# Side-chain substitutions in an antibody against a Halobacteriovorax marinus exported protein

The site studied here, on an exported protein from Halobacteriovorax marinus, poses a problem of mixed chemistry. Its strands interleave leucines with acidic and basic residues, and aromatic rings lie nearby. A binder has to cover greasy surface while accommodating charges of both signs. All binding outcomes and structures described here were predicted by computation rather than measured.

Target sequence: MKTSLILLLLSFNTFAGKYVPVSEVPKNVNATIQNYFPESKIQAAELEKKFGANVYELKVKYKDILLEIEVNENGKLRDLELER

Starting antibody Fv: VH: QVQLVQSGAEVKKPGSSVKVSCKASGGTIRDSTISWVRQAPGQGLEWMGWILVISGATNYAQKFQGRVIITADESSNTAYMELNSLKSEDTAVYYCAKRDLRIKDSSGRPSNELIEIWGQGTMVTVSS VL: DIVLTQTPLSLPVSLGDQASISCRSSQSLDDGNYVTYFHWYLQKPGQSPKLLIYKVSNRASGVPDRFSGSGSGTDFTLKISRVEAEDLGVYFCSQSEYLPTITFGAGTKLELK

Backbone model:
Amino acid sequence: MKTSLILLLLSFNTFAGKYVPVSEVPKNVNATIQNYFPESKIQAAELEKKFGANVYELKVKYKDILLEIEVNENGKLRDLELER
Amino acid sequence: QVQLVQSGAEVKKPGSSVKVSCKASGGTIRDSTISWVRQAPGQGLEWMGWILVISGATNYAQKFQGRVIITADESSNTAYMELNSLKSEDTAVYYCAKRDLRIKDSSGRPSNELIEIWGQGTMVTVSS
Amino acid sequence: DIVLTQTPLSLPVSLGDQASISCRSSQSLDDGNYVTYFHWYLQKPGQSPKLLIYKVSNRASGVPDRFSGSGSGTDFTLKISRVEAEDLGVYFCSQSEYLPTITFGAGTKLELK
Repeated sequence: MKTSLILLLLSFNTFAGKYVPVSEVPKNVNATIQNYFPESKIQAAELEKKFGANVYELKVKYKDILLEIEVNENGKLRDLELER
Repeated sequence: QVQLVQSGAEVKKPGSSVKVSCKASGGTIRDSTISWVRQAPGQGLEWMGWILVISGATNYAQKFQGRVIITADESSNTAYMELNSLKSEDTAVYYCAKRDLRIKDSSGRPSNELIEIWGQGTMVTVSS
Repeated sequence: DIVLTQTPLSLPVSLGDQASISCRSSQSLDDGNYVTYFHWYLQKPGQSPKLLIYKVSNRASGVPDRFSGSGSGTDFTLKISRVEAEDLGVYFCSQSEYLPTITFGAGTKLELK
């Protein structure tokens, strides 16, 4: 088992993503967000490499709800998490 | 604990429609997806589609695209599945299943747990 | 579309036996994710299906530790170390990669010899 200190540092410092400007989120990824959450706003984006594939991790505001949404570079919705 | 109670059995004629309800108690459907899955007599499970309740977005299996309509009413805490243009091969038990969305709390750590419960099933018989 | 092929379709056992059920996916389920959305369900006679194992190897709440899941890519296995009477029924594998597309295997009936 890894030490608690090492695990804490890894979990706080990186999930290996690079922040990208919201304007650089590809059209197909934006379209996926709008398909599931019409009129929502992407507030932040990270681009990560997971198992050799590029994945966008997005913070999305839909009405008064905050969401974390994972969308593959090919536009497929991968994960959805409600933020409270 | 959350429970799903479905509407009662129905006997339908070919060409008609059926609408099955799925009412949740002990928790809200808002923070979940509701899937509909059917099982013909002696057969396996067949996913029909789901609804993401908070936005109302749906996704349907290609086989049912154009025939199935899945809706939800948060005020009554009830999801619905309507299947149109019924045929005898649509005779099956229809289940709803609620899968909770993952929730990230103030600690910043997402839960890995998948929480899913099923309704009791609704038999729909299509015969002439 | 992803096809899940279960083997065997029928598995006769005696109580206390070890049982093993396989499920093969037509496409790798690891592509593009570090989490594999592959699950096992048990449907006991006259009951609704219930989630047994989620994300390959995690037991759902209340599932005894005699159940274990393993696998990756295209090949997945459910094992029961000592079959009990309450374990009889039909086991389904399922995938939910590319949320929300869901598919099921055809089922494996675990039954007494």

Residues are numbered sequentially along each chain, not by an antibody convention. Each design was made from the best design so far and compared with it.

## Heavy-chain Leu52 to Asn and Pro110 to Ile; light-chain Pro100 to Met

Computed binding went down sharply from the starting design. Heavy-chain Asn52 still lay against target Phe37, while heavy-chain Ile110 and light-chain Met100 reached target Glu81 and Lys76, respectively. Heavy-chain Ile54 left Phe37 for other partners. A polar amide may suit that ring less than leucine did, although the substitutions were not tested separately.

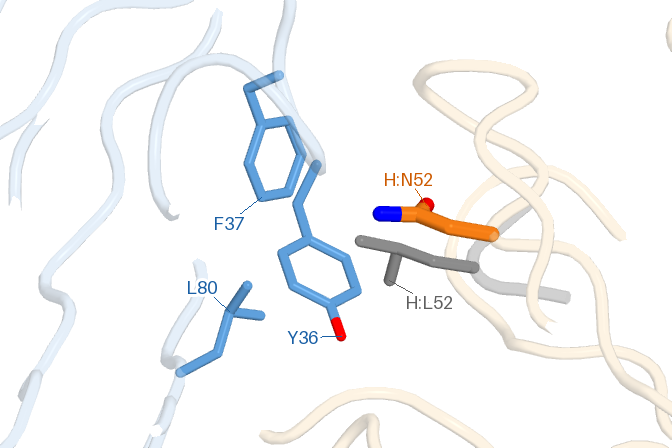
Heavy-chain Leu52 to Asn near target Tyr36, Phe37 and Leu80, with the old side chain gray, the new one orange and target residues blue. In every panel, a dashed line is a polar contact in that particular model; some don't hold up in repeat predictions, and the text doesn't count them.

## Heavy-chain Asp31 to Gly

With glycine at this CDR-H1 position, the modelled interface deteriorated. The aspartate had rested on target Leu82 and formed a salt bridge with target Arg84. Glycine only grazed the leucine, and the antibody shifted. The lost charge pair probably mattered, perhaps alongside greater loop flexibility.

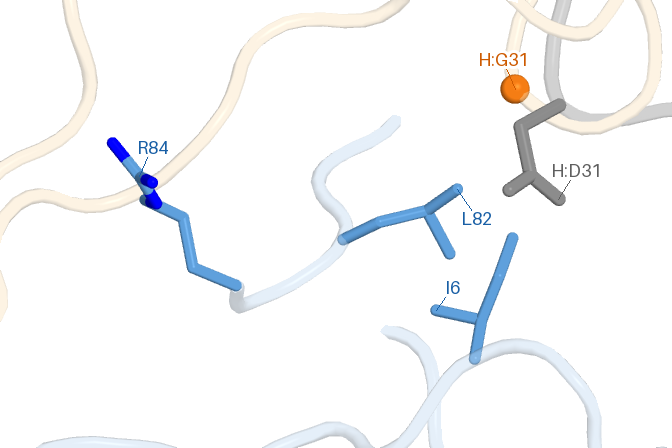
Heavy-chain Asp31 to Gly, with target Leu82 and Arg84.

## Heavy-chain Asn59 to His and Pro110 to Val; light-chain Leu99 to Ser

This design was about level by the score and was not kept. Heavy-chain His59 gained a hydrogen bond to target Asn35 and contact with Tyr36, and heavy-chain Val110 met target Glu81. Light-chain Ser99 largely gave up the leucine's hold on target Leu77. Gains and losses may have cancelled.

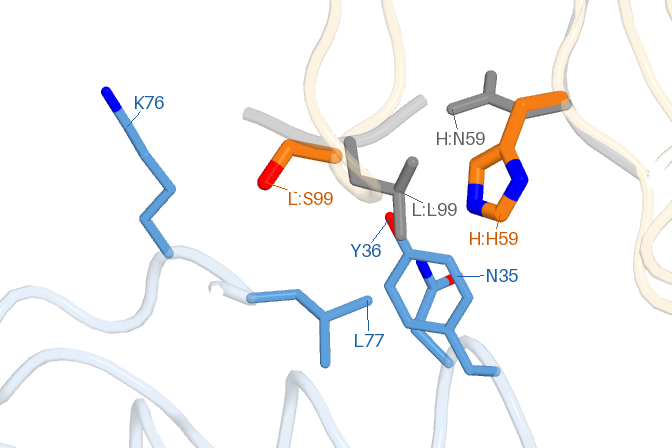
Light-chain Leu99 to Ser and heavy-chain Asn59 to His near target Asn35, Tyr36 and Leu77, with the old binder superimposed on the new pose.

## Heavy-chain Arg102 to Asp; light-chain Tyr98 to Glu and Pro100 to Ile

The result was inferior by the score. Heavy-chain Arg102, in CDR-H3, had paired with target Asp79. Aspartate kept the backbone hydrogen bond to target Leu82 but put negative charge beside Asp79 and Glu81. Light-chain Glu98 lost the tyrosine's packing against target Lys76 and Arg78, while light-chain Ile100 remained peripheral. Both repulsion and lost packing could have contributed.

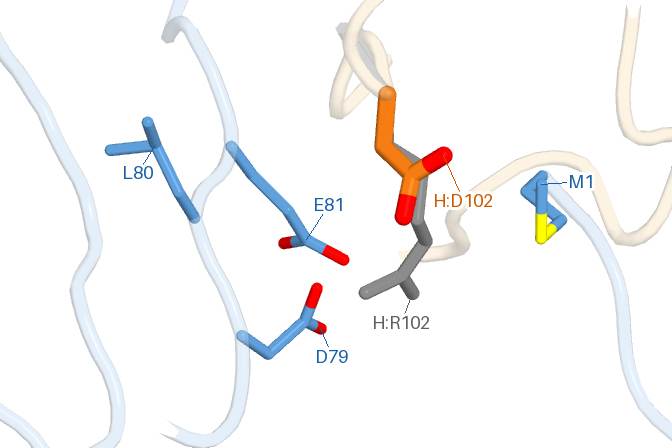
Heavy-chain Arg102 to Asp, with target Asp79, Leu80 and Glu81.

## Heavy-chain Asp31 to Gly; light-chain Asp31 to Val and Tyr37 to His

Computed binding went down steeply, and the antibody could not be placed reliably. The design repeated the unfavorable heavy-chain glycine and altered two light-chain residues near target Arg78. Without a dependable structure, contacts could not explain the size of the loss.

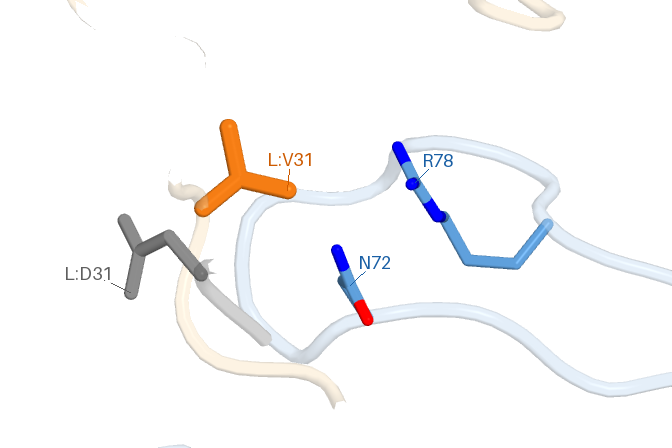
Light-chain Asp31 to Val, with target Asn72 and Arg78.

## Heavy-chain Lys104 to Leu; light-chain Tyr98 to Met and Leu99 to Ile

Computed binding hardly moved, so the starting design stayed. Heavy-chain Leu104 lost the lysine's salt bridge with target Glu68, but also its proximity to like-charged target Lys59, and added a backbone hydrogen bond to target Arg84. Light-chain Met98 still lay against target Arg78, and light-chain Ile99 touched target Tyr36 and Leu77. Sizeable nonpolar residues appeared tolerable in this combination.

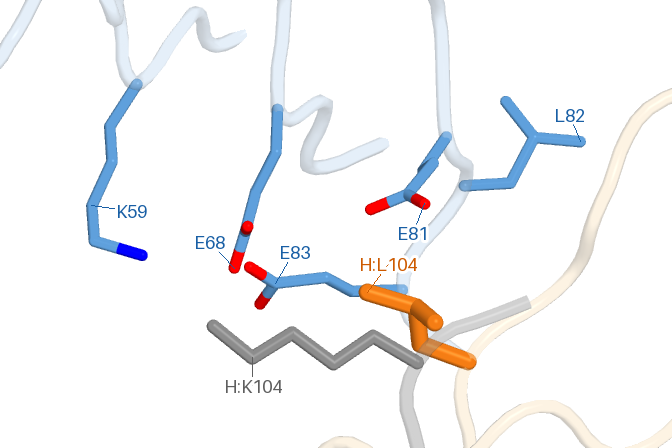
Heavy-chain Lys104 to Leu, with target Lys59, Glu68 and Glu81.

## Heavy-chain Lys104 to Arg

Computed binding went up with arginine here, making this the best design so far. Lysine had paired with target Glu68, whereas arginine bridged both Glu68 and Glu81 and no longer sat close to target Lys59. Its backbone bonded to target Arg84 as well as Leu82. Since the leucine design had shown the same backbone bonds without a gain, the broad guanidinium group's reach to both carboxylates was the likelier advantage.

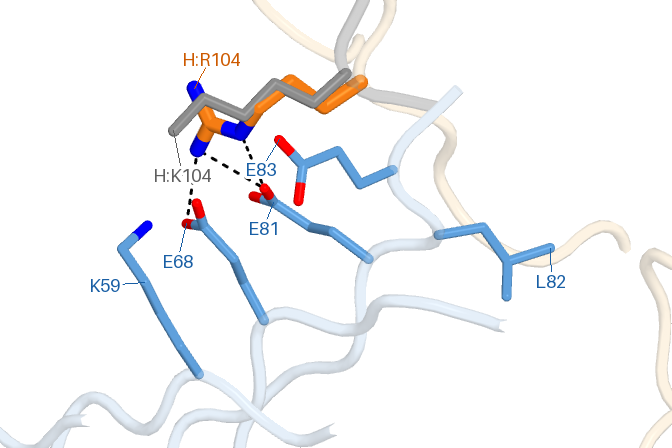
Heavy-chain Lys104 to Arg, with target Lys59, Glu68 and Glu81.

## Heavy-chain Ala57 to Val and Arg102 to Leu; light-chain Tyr34 to Leu

The modelled interface deteriorated severely from the Arg104 design. Heavy-chain Val57 stayed against target Tyr36, but heavy-chain Leu102 lost the salt bridges to target Asp79 and Glu81, and light-chain Leu34 left target Arg78. The antibody moved, and heavy-chain residues 102 and 104 lost their backbone bonds to the target. Removing the charge may have loosened CDR-H3, though its share of the loss was unresolved.

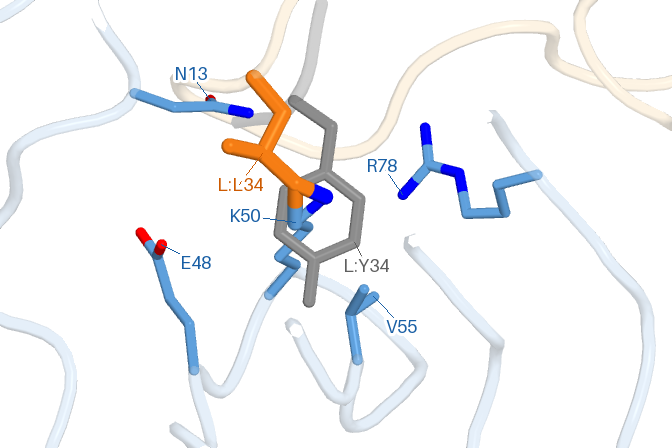
Light-chain Tyr34 to Leu near target Lys50, Val55 and Arg78, with the old binder superimposed on the new pose.

## Light-chain Tyr98 to Asn

Asparagine at this CDR-L3 position was far inferior by the score. In the best design so far, the tyrosine lay along target Leu77 to Leu80 and hydrogen-bonded to the Leu80 backbone. Asparagine merely brushed target Lys76, and heavy-chain Arg104 also lost its bonds to target Glu81 and Leu82. Together with the glutamate and methionine designs, this suggested a need for a large, mostly nonpolar side chain.

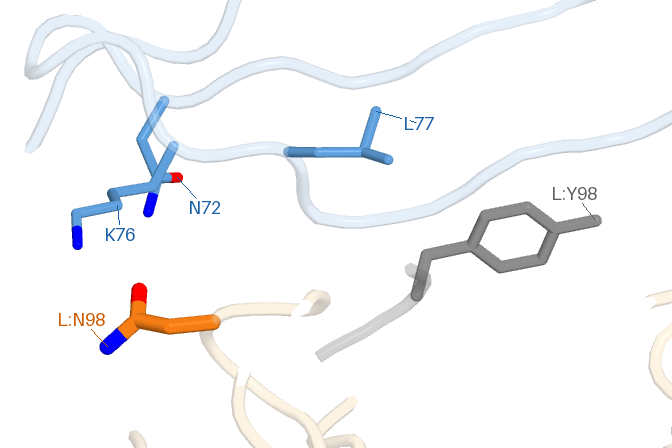
Light-chain Tyr98 to Asn near target Lys76 and Leu77, with the old binder superimposed on the new pose.

## Heavy-chain Ile54 to Val

Shortening this CDR-H2 side chain sent computed binding down. Isoleucine had touched target Phe37, Ile65 and Leu82, whereas valine no longer reached Phe37. The extra carbon apparently helped to fill this hydrophobic patch.

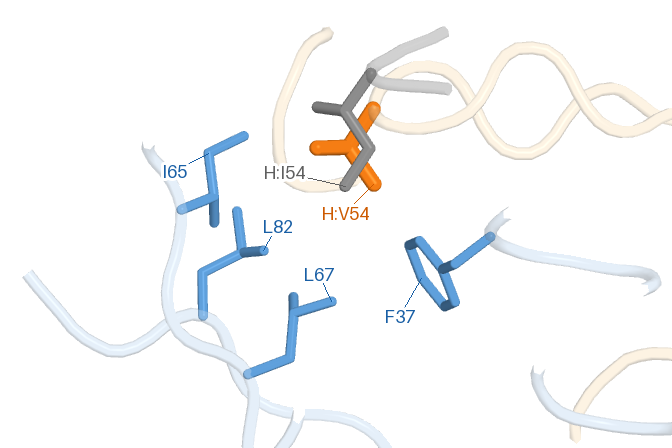
Heavy-chain Ile54 to Val, with target Phe37, Ile65 and Leu82.

## Heavy-chain Asp31 to Ala and Pro110 to Tyr; light-chain Tyr34 to Glu

A large deterioration of the modelled interface followed. Heavy-chain Ala31 could not pair with target Arg84, light-chain Glu34 lost contact with target Arg78, and the antibody was displaced. Heavy-chain Tyr110 hydrogen-bonded to target Glu81, but heavy-chain Arg104 lost its salt bridge to that residue, possibly through competition. Any of these changes could have been costly.

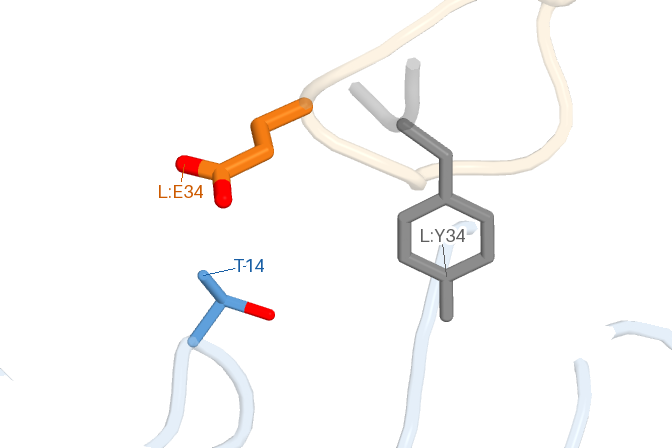
Light-chain Tyr34 to Glu, with target Thr14 and the old binder superimposed on the new pose.

## Heavy-chain Trp50 to Met and Ala57 to Lys; light-chain Asn33 to Asp

The modelled interface improved, and all three substitutions were carried forward. Heavy-chain Met50 gave up the tryptophan's contact with target Tyr36. Heavy-chain Lys57, however, lay along the target helix at Asn35 and Tyr36 and hydrogen-bonded to Asn35, beyond the alanine's reach. Light-chain Asp33 formed a new salt bridge with target Arg78. These polar contacts plausibly outweighed the loss, but no substitution could be credited alone.

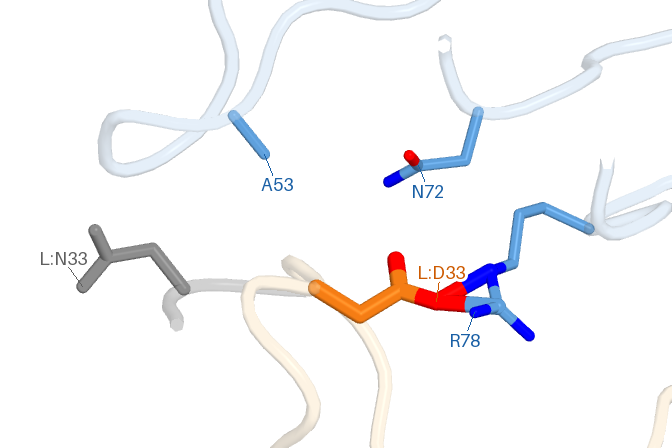
Light-chain Asn33 to Asp near target Asn72 and Arg78, with the old binder superimposed on the new pose.

## Heavy-chain Arg30 to Ser, Asp31 to Asn and Asn59 to Asp

Against the new best design so far, computed binding went down markedly. Heavy-chain Ser30 removed a positive charge near target Arg84, but heavy-chain Asn31, although still against target Leu82, lost the salt bridge to that arginine. Heavy-chain Asp59 preserved a hydrogen bond to target Tyr36. The antibody repositioned, and light-chain Asp33 parted from target Arg78. As with glycine and alanine, the result was consistent with a need for negative charge at heavy-chain position 31.

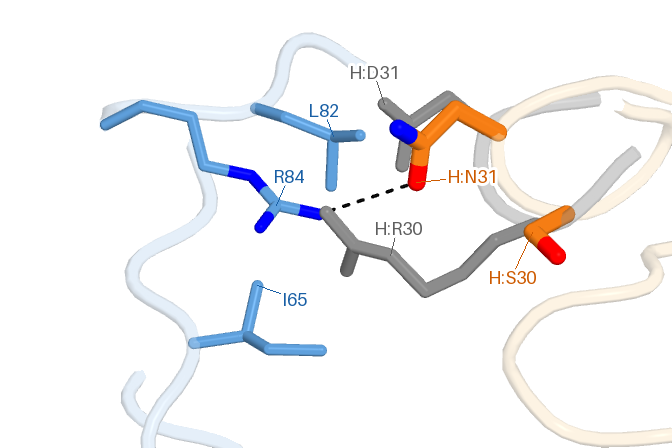
Heavy-chain Asp31 to Asn and Arg30 to Ser, with target Ile65, Leu82 and Arg84.

## Light-chain Glu97 to Asp

The shorter acid left computed binding essentially unchanged and was not adopted. It lost the glutamate's salt bridge with target Arg78 and only skimmed target Lys76, while heavy-chain Arg104 regained a pairing with target Glu68. The bridge to Arg78 seemed dispensable or compensated.

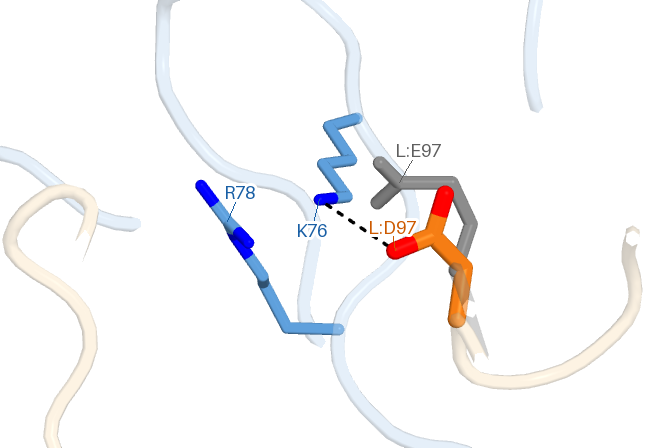
Light-chain Glu97 to Asp, with target Lys76 and Arg78.

## Heavy-chain Pro110 to Val; light-chain Asp31 to Glu and Glu97 to Asp

This combination was superior by the score and became the best design so far. Heavy-chain Val110 met target Glu81, which the proline had ceased to touch, and heavy-chain Arg104 again paired with target Glu68. Light-chain Glu31 had no lasting contact, and light-chain residues 33 and 97 both lost their salt bridges to target Arg78. The contacts did not clearly explain the gain, since Asp97 had been neutral alone and Val110 had appeared in a neutral design.

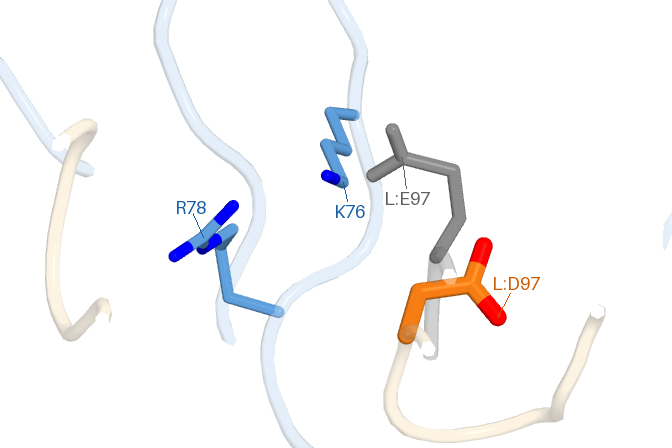
Light-chain Glu97 to Asp, with target Lys76 and Arg78.

## Light-chain Tyr34 to Phe, Tyr37 to Leu and Asp97 to Asn

Computed binding went down with these substitutions. Light-chain Phe34 preserved ring contact with target Phe51, but light-chain Leu37 lost the tyrosine's hydrogen bond to the target Arg78 backbone. Light-chain Asn97 made no lasting contact, and light-chain Tyr98 lost its bond to the target Leu80 backbone. The missing bonds to this strand offered a plausible explanation.

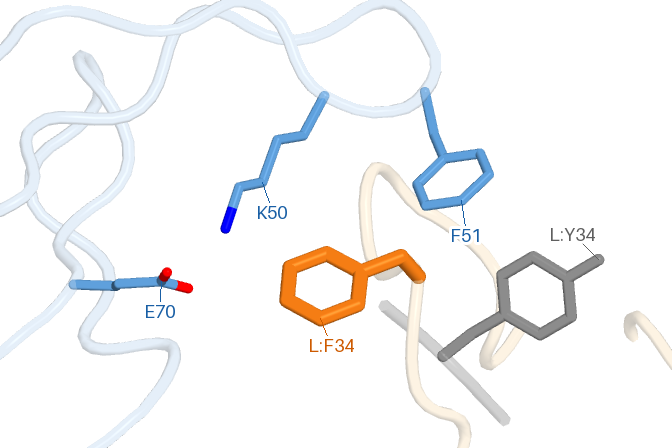
Light-chain Tyr34 to Phe near target Lys50, Phe51 and Glu70, with the old binder superimposed on the new pose.

## Heavy-chain Ser55 to Gly and Gly108 to Ile; light-chain Leu99 to Gly

The design proved greatly inferior by the score. Heavy-chain Ser55 had hydrogen-bonded to the target Tyr36 backbone and nestled against Phe37 and Tyr62, all of which glycine scarcely reached. Light-chain Gly99 lost the packing against target Tyr36 and Leu77, and heavy-chain Ile108 added no contact. Because serine had been tolerated at light-chain position 99, losing heavy-chain Ser55 or altering loop flexibility may have mattered more.

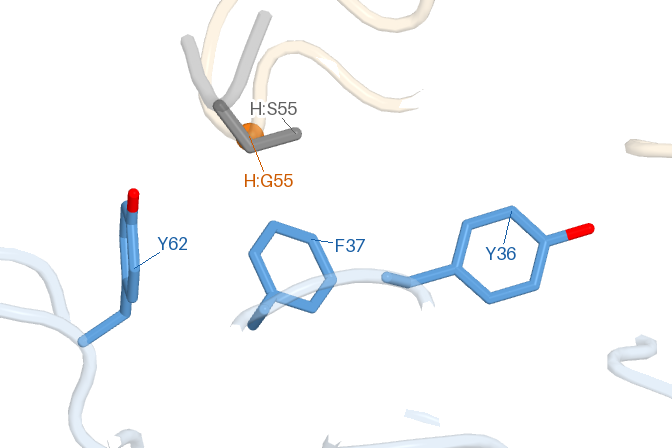
Heavy-chain Ser55 to Gly, with target Tyr36, Phe37 and Tyr62.

## Heavy-chain Leu101 to Trp

With tryptophan in this part of CDR-H3, the modelled interface deteriorated. Leucine had sat against target Leu80 and Leu82, whereas the indole touched Leu67 and Leu80. Heavy-chain Ile54 and Ser55 both lost target Phe37, suggesting that the bulky ring crowded the shared patch. A new salt bridge from heavy-chain Arg30 to target Asp64 evidently did not compensate.

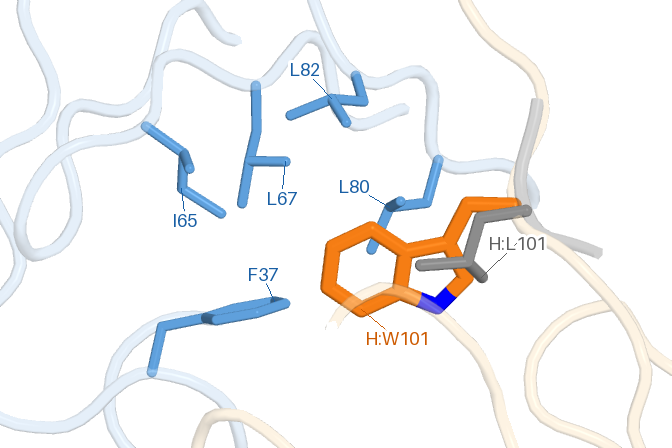
Heavy-chain Leu101 to Trp, with target Phe37, Leu67, Leu80 and Leu82.

## The resulting antibody

The best design overall carried heavy-chain Trp50 to Met, Ala57 to Lys, Lys104 to Arg and Pro110 to Val, with light-chain Asp31 to Glu, Asn33 to Asp and Glu97 to Asp. It was far superior to the starting design by the score, and its interface was predicted with confidence.

Final sequence: VH: QVQLVQSGAEVKKPGSSVKVSCKASGGTIRDSTISWVRQAPGQGLEWMGMILVISGKTNYAQKFQGRVIITADESSNTAYMELNSLKSEDTAVYYCAKRDLRIRDSSGRVSNELIEIWGQGTMVTVSS VL: DIVLTQTPLSLPVSLGDQASISCRSSQSLDEGDYVTYFHWYLQKPGQSPKLLIYKVSNRASGVPDRFSGSGSGTDFTLKISRVEAEDLGVYFCSQSDYLPTITFGAGTKLELK

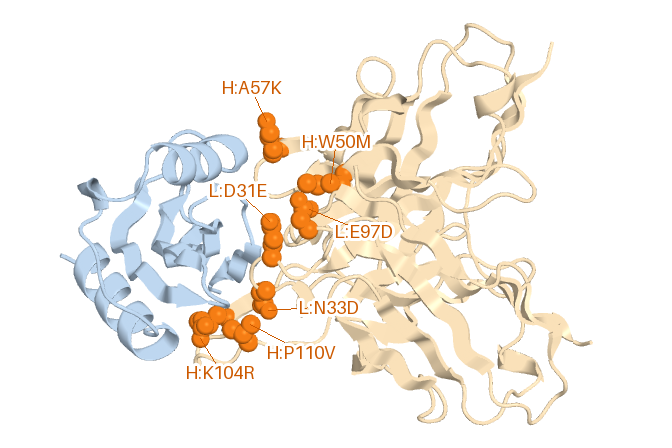
The final complex, with the target pale blue, the binder pale orange and side chains that differ from the start as orange spheres.

## What the target asks of a binder

The predictions favored a CDR-H3 bonded backbone to backbone with target Leu82 and Arg84, with arginines at heavy-chain positions 102 and 104 facing target Asp79, Glu81 and Glu68. They also favored aspartate at heavy-chain position 31, opposite target Arg84.

Around target Phe37, Ile65, Leu80 and Leu82, they preferred closely fitted aliphatic side chains, namely heavy-chain Ile54 and Leu101 and probably Leu52. Light-chain Tyr98 supplied a large ring along the target strand and a hydrogen bond to its backbone. With less certainty, since they were tested only in combinations, the predictions supported heavy-chain Ser55 and Lys57 at the target helix, and light-chain Tyr37 at the target Arg78 backbone.

The changes to avoid, by these predictions, were removing the charge at heavy-chain position 31 or 102, shortening heavy-chain Ile54, enlarging heavy-chain Leu101 to tryptophan, and putting a smaller polar residue at light-chain position 98. Salt bridges to target Arg78 appeared optional, as the best design had none.